The target is a DNA-binding transcriptional regulator of the MerR family from Bacillota, possibly just one domain of it.

Target sequence: MEIRKTKEEIFIVLYKVKEIADMAGVSVRTLHHYDKIGLLKPNEVNESGYRFYTLESLEKLQQILFFKELDFNLHEIKEMIEKSDFDRKEALKDQKKLLEKN

Starting binder sequence: MTEEEKRRQREKIRRAFDRQVEKIRANYAALIAFARRTLGGEAADREVAELLAIRFQVIEKLRRTLLPLLEEVDQ

All structures and binding effects here are computed predictions, and however plausible, none has been measured.

## Round 1: Q57L

The binder mutation Q57L is predicted to be neutral. Gln57, on the binder's second helix, has no consistent partner. Leucine there lies against the target's Ala91 and Leu92, and the binder's Lys61 picks up contact with the target's Phe86. The added nonpolar contact brings no apparent gain, so the starting design remains the best design so far.

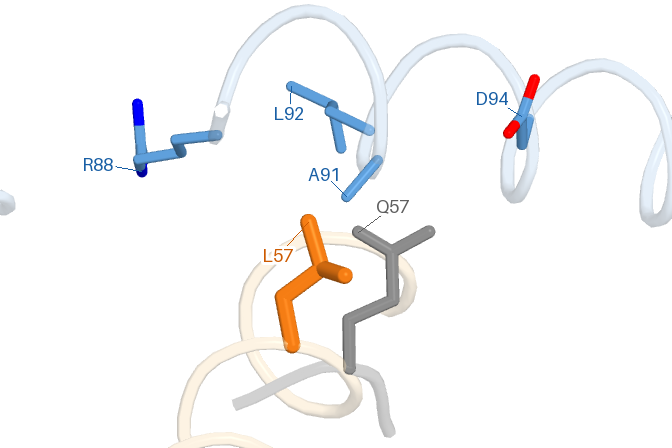
Q57L near the target's Arg88, Ala91, Leu92 and Asp94, with the old side chain gray, the new one orange and target residues blue. Here and below, any dashes link polar atoms that lie close in one sampled model; the discussion ignores those that don't recur across predictions.

## Round 2: L69F

With L69F, the design is predicted to bind worse. Leu69, late in the second helix, nestles against the target's Phe66 and Phe72. Phenylalanine might seem a natural partner for those rings, but the variant cannot be placed reliably on the target. A larger, rigid side chain may not fit the space, and Leu69 stays.

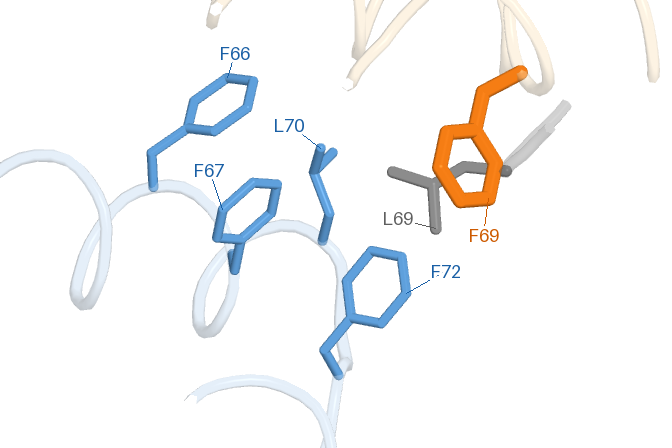
L69F beside the target's Phe66, Phe67, Leu70 and Phe72.

## Round 3: Q20H

Q20H is expected to help. Gln20, on the binder's first helix, rests against the target's Phe66. Histidine keeps that contact, extends to the target's Leu65 and forms a hydrogen bond with its Glu69. The ring probably suits this spot because it offers both a flat face for nonpolar neighbors and a hydrogen-bond donor for a carboxylate. This becomes the best design so far.

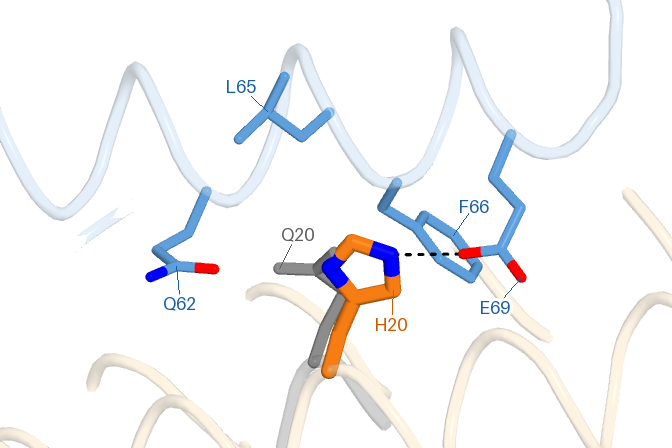
Q20H with the target's Gln62, Leu65, Phe66 and Glu69.

## Round 4: T65I

T65I is inferior by the score to the best design so far. Thr65, on the second helix, touches the target's Phe67, while isoleucine reaches both Phe66 and Phe67. More hydrophobic contact would ordinarily look attractive, so the contacts do not explain this result. Threonine is retained.

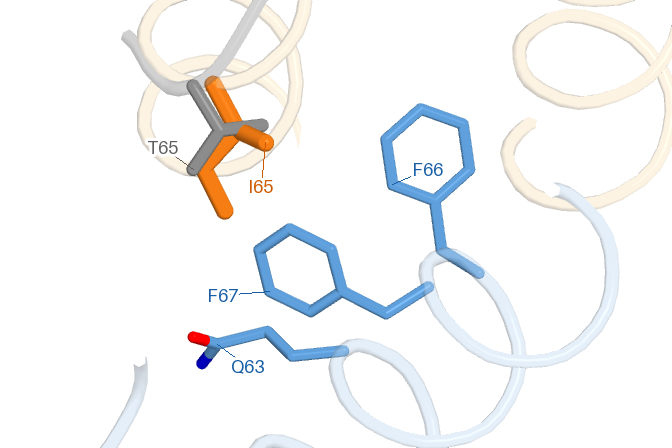
T65I next to the target's Gln63, Phe66 and Phe67.

## Round 5: R19W

Introducing R19W is predicted to be deleterious. Arg19, on the first helix, forms a salt bridge with the target's Glu69. Tryptophan has no charge to offer and finds no stable contact of its own. Losing the charge pair is the likely cost, and the mutation is dropped.

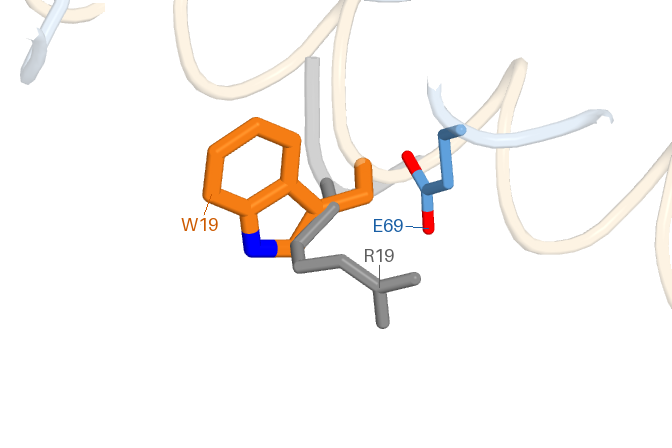
R19W and the target's Glu69.

## Round 6: L69V

L69V is expected to hurt. Where the binder's leucine meets the target's Phe66 and Phe72, the shorter valine meets Phe67 and Phe72, and the binder's Leu66 comes against the target's Phe66. The rearrangement apparently fails to compensate. With both a larger and a smaller residue faring worse, leucine's size and shape seem well matched to this site, and it stays.

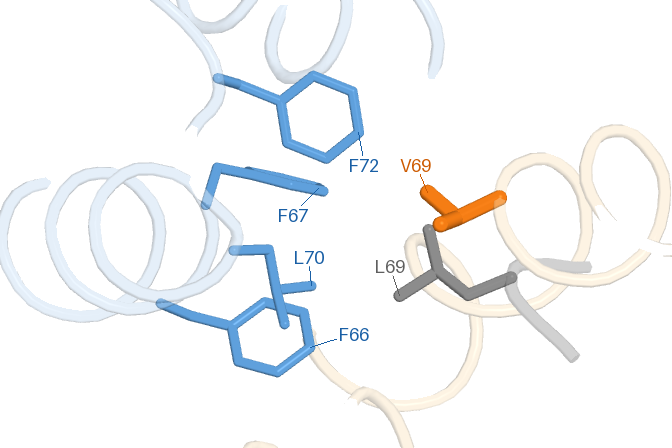
L69V among the target's Phe66, Phe67, Leu70 and Phe72.

## Round 7: A16Y

The A16Y variant is predicted to bind much worse. Ala16, on the first helix, sits close against the target's Phe66 and Glu69. With tyrosine there, no dependable binding arrangement emerges. Alanine's methyl group probably lets the helix approach more closely than an aromatic ring would allow. The mutation is discarded.

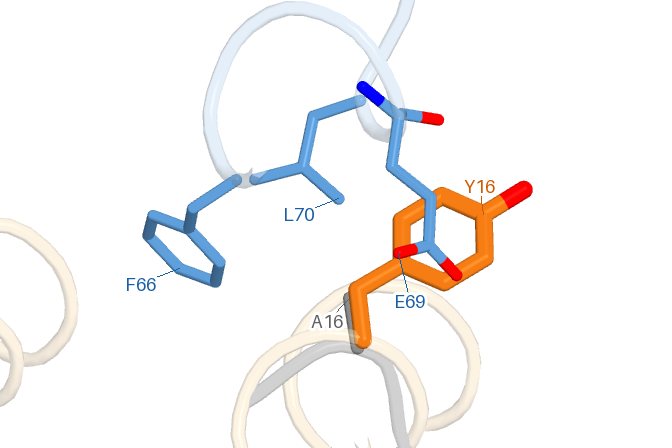
A16Y, with the variant laid onto the earlier design's pose, near the target's Phe66, Glu69 and Leu70.

## Round 8: H20E

H20E is predicted to be strongly deleterious. Glutamate still touches the target's Phe66, but gives up histidine's contact with Leu65 and puts a negative charge beside Glu69 in place of the hydrogen bond. Elsewhere, the binder's Phe17 loses the target's Phe66, while the binder's Lys61 gains a salt bridge to the target's Glu59. Repulsion and lost packing plausibly outweigh that gain, so His20 is kept.

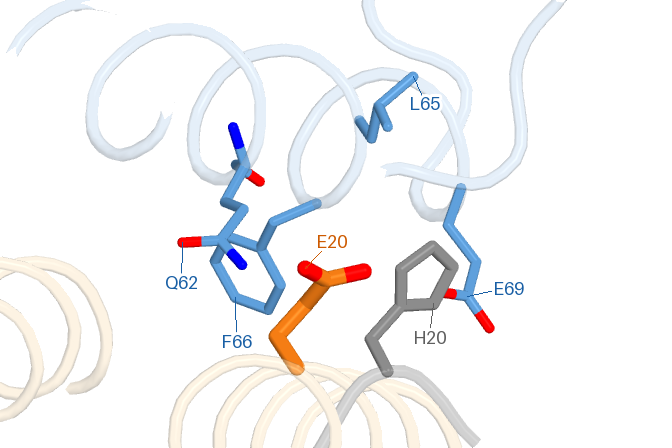
H20E facing the target's Gln62, Leu65, Phe66 and Glu69.

## Round 9: I13V

The conservative mutation I13V is expected to hurt. Ile13, on the first helix, leans on the target's Leu70. Valine, one carbon smaller, only grazes Leu70 and Phe66. Isoleucine's extra reach seems necessary for a snug hydrophobic contact, and it remains in the design.

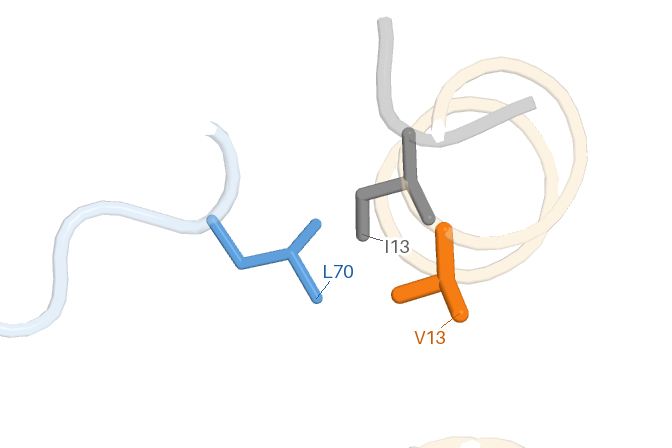
I13V beside the target's Leu70.

## Round 10: K23A

K23A leaves predicted binding about the same. The binder's Lys23, on the first helix, donates a hydrogen bond to the backbone of the target's Met23 and touches its Ala24. Alanine loses both and merely brushes the target's Gln62. Those lysine contacts may be worth little, as often happens when a flexible side chain could interact with water instead. The mutation is not carried forward.

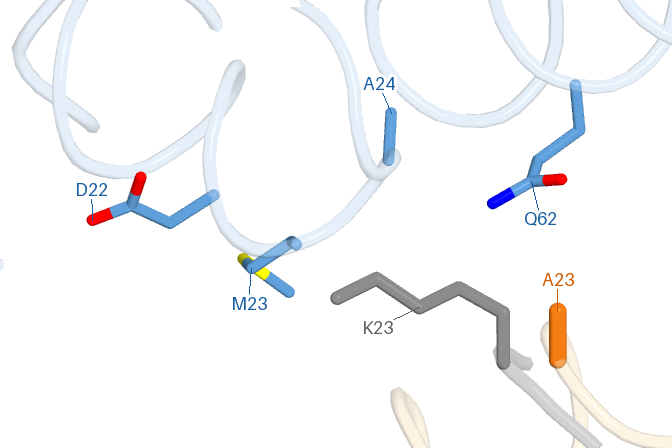
K23A near the target's Asp22, Met23, Ala24 and Gln62.

## Round 11: A16W

By the score, A16W is far inferior to the best design so far. Alanine's close fit against the target's Phe66 and Glu69 gives way to a complex that cannot be modelled with confidence. Tryptophan thus behaves like tyrosine, strengthening the inference that this position has no room for a large ring. Ala16 stays.

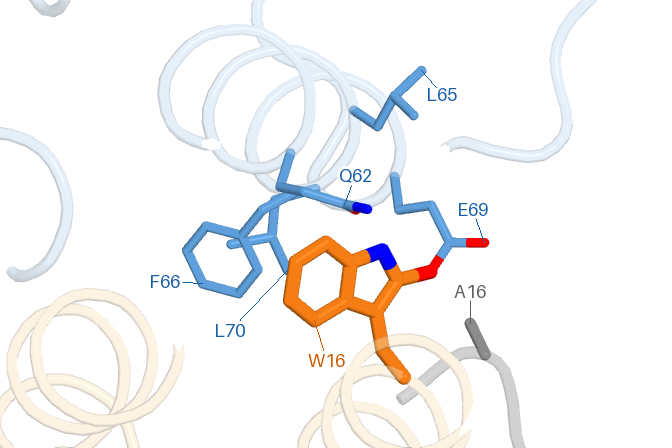
A16W with the target's Gln62, Leu65, Phe66, Glu69 and Leu70.

## Round 12: F17Q

F17Q is expected to hurt a great deal. Phe17, on the first helix, lies against the target's Phe66, which glutamine hardly reaches. New contacts appear between the binder's Leu39 and the target's Phe11, and between the binder's Leu66 and the target's Phe66. They do not rescue the design, suggesting that a polar amide is a poor substitute for ring-to-ring packing here. Phe17 is retained.

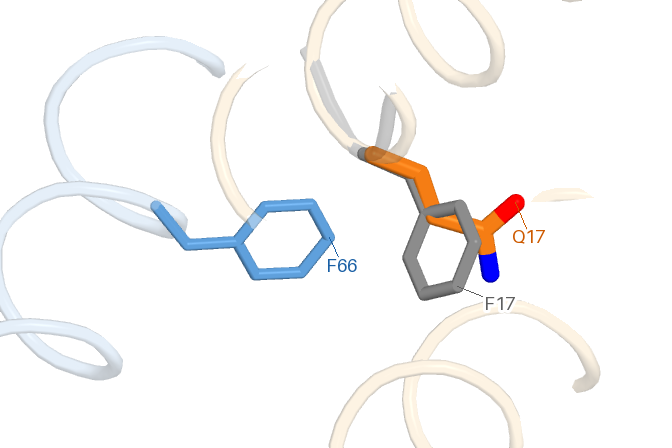
F17Q next to the target's Phe66.

## Round 13: I54D

The design carrying I54D is predicted to bind worse. Ile54, on the second helix, makes only glancing contact with the target's Glu59. Aspartate brings a negative charge close to that glutamate, and repulsion is the probable penalty. Even a position that contributes little contact can matter once it is charged. The mutation is set aside.

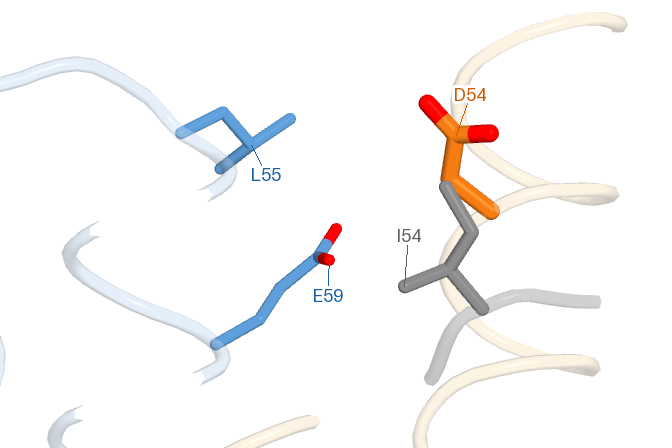
I54D near the target's Leu55 and Glu59.

## Round 14: V58S

V58S is predicted to be strongly beneficial. Val58, on the second helix, presses a nonpolar side chain against the target's Glu59. Serine keeps the contact and adds a hydrogen bond. The binder's Lys61 also settles against Glu59 and forms a salt bridge with it, while the binder's Leu62 gains contact with the target's Gln63.

A small hydroxyl-bearing residue probably both satisfies the carboxylate and leaves room for its neighbors to close in. This variant, which also carries His20, becomes the best design so far.

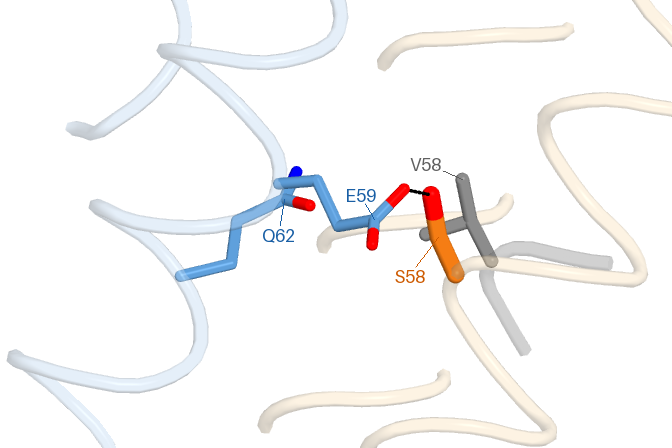
V58S with the target's Glu59 and Gln62.

## Round 15: R19K

R19K is expected to make little difference. Lysine preserves arginine's salt bridge to the target's Glu69 and also lies against that residue. Taken with the tryptophan result, this suggests that positive charge matters more at binder position 19 than the exact group carrying it. With no clear gain, Arg19 stays.

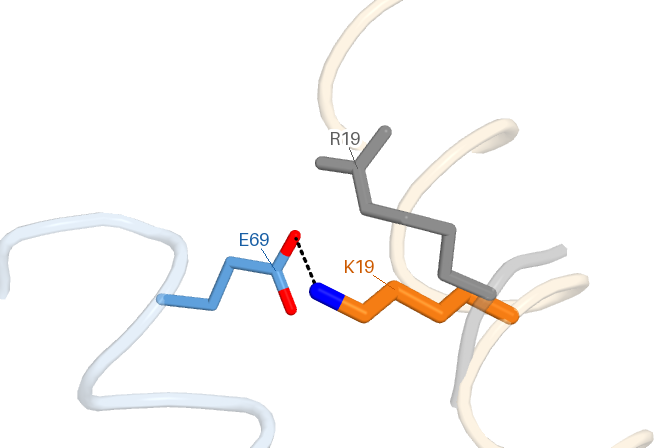
R19K and the target's Glu69.

## Round 16: N27Q

The prediction for N27Q is neutral. Asn27, on the first helix, touches the target's Met23 and hydrogen-bonds to its backbone. The longer glutamine keeps that bond but trades the packing for a hydrogen bond to the target's Gln62. The exchange appears roughly even, and asparagine is kept.

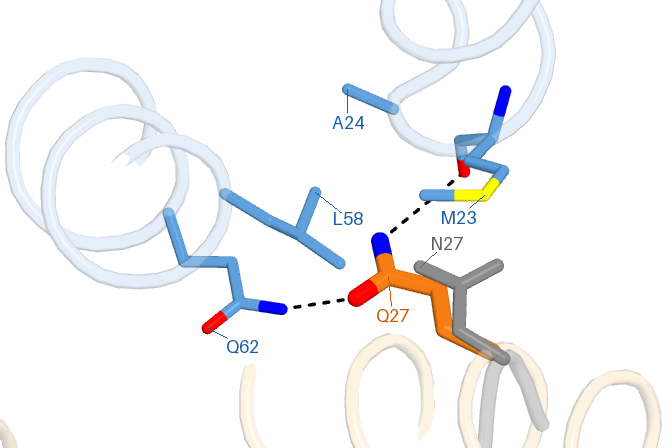
N27Q among the target's Met23, Ala24, Leu58 and Gln62.

## Round 17: S58E

With S58E, the binder is predicted to bind far worse. Glutamate still touches the target's Glu59, but like charges now meet where serine made a hydrogen bond. The binder's Lys61 loses its packing and salt bridge with Glu59, and the binder's Ile24 leaves the target's Gln62.

The binder's Tyr28 and Ile54 gain contact with the target's Leu55, as does its Leu31 with the target's Met23. These shifts seem unable to offset the repulsion and the broken polar network, so Ser58 is retained.

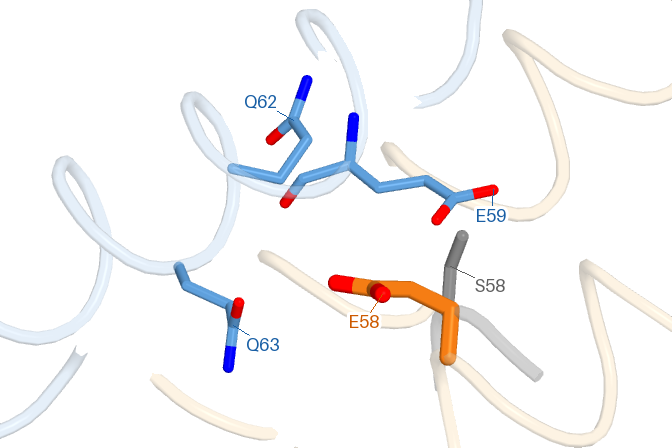
S58E facing the target's Glu59, Gln62 and Gln63.

## Round 18: Q57H

Q57H is predicted neither to help nor to hurt. Histidine forms a hydrogen bond with the target's Glu59, whereas glutamine has no lasting contact, and the binder's Ile54 comes against the target's Leu55. As with leucine at this position, new contacts bring no clear benefit, perhaps because the site contributes little to the interface. Gln57 stays.

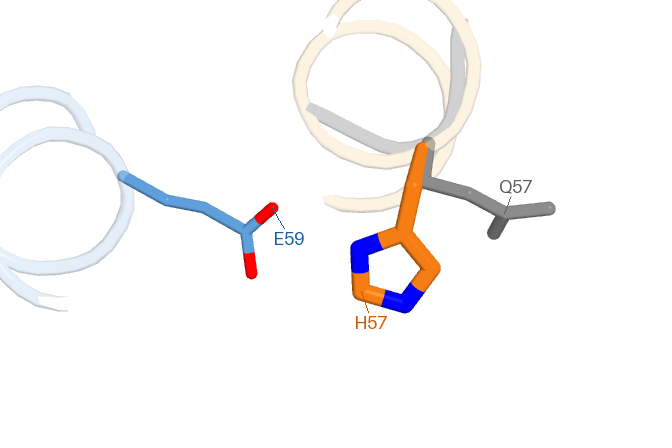
Q57H near the target's Glu59, with the old binder laid onto the new pose.

## The final design

The best design overall carries Q20H and V58S. It is predicted to bind far better than the starting design, and its interface is modelled with confidence.

Final binder sequence: MTEEEKRRQREKIRRAFDRHVEKIRANYAALIAFARRTLGGEAADREVAELLAIRFQSIEKLRRTLLPLLEEVDQ

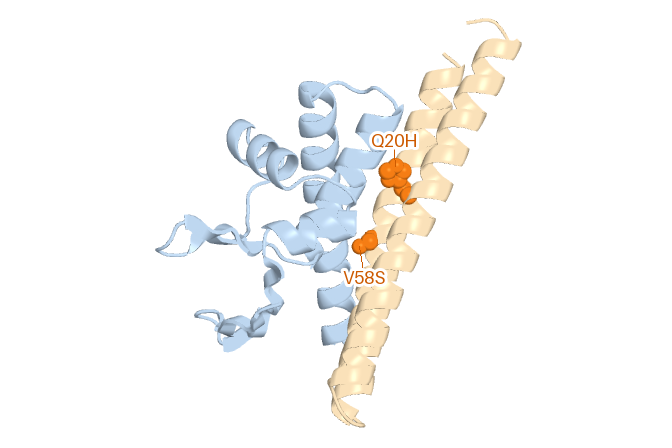
The whole final complex, with the target pale blue, the binder pale orange and the side chains changed by Q20H and V58S as orange spheres.

## What this target wants from a binder

The predictions favor closely fitted nonpolar side chains over the target's Phe66, Leu70 and Phe72. On the binder, that means isoleucine's reach at position 13, a small alanine at 16, an aromatic ring at 17 and leucine at 69. The binder's Leu62 also covers this patch, though it is never varied, and threonine is preferred to isoleucine at 65, beside the target's Phe67.

They also favor hydrogen-bond donors and positive charges facing the target's two interface glutamates. Glu69 is served by the binder's His20 and by arginine or lysine at 19. Glu59 is served by the binder's small, polar Ser58, supported by Lys61. Binder positions 23, 27 and 57 tolerate the substitutions tried, without a predicted gain.

The changes to avoid, according to the predictions, are acidic residues at binder positions 20, 54 and 58, large rings at 16 and 69, loss of the positive charge at 19, and smaller or polar replacements for the hydrophobic residues at 13, 17 and 69. Extra contacts alone are a poor guide: the favored mutations both give a target carboxylate a hydrogen-bond partner while preserving the packing already made at that position.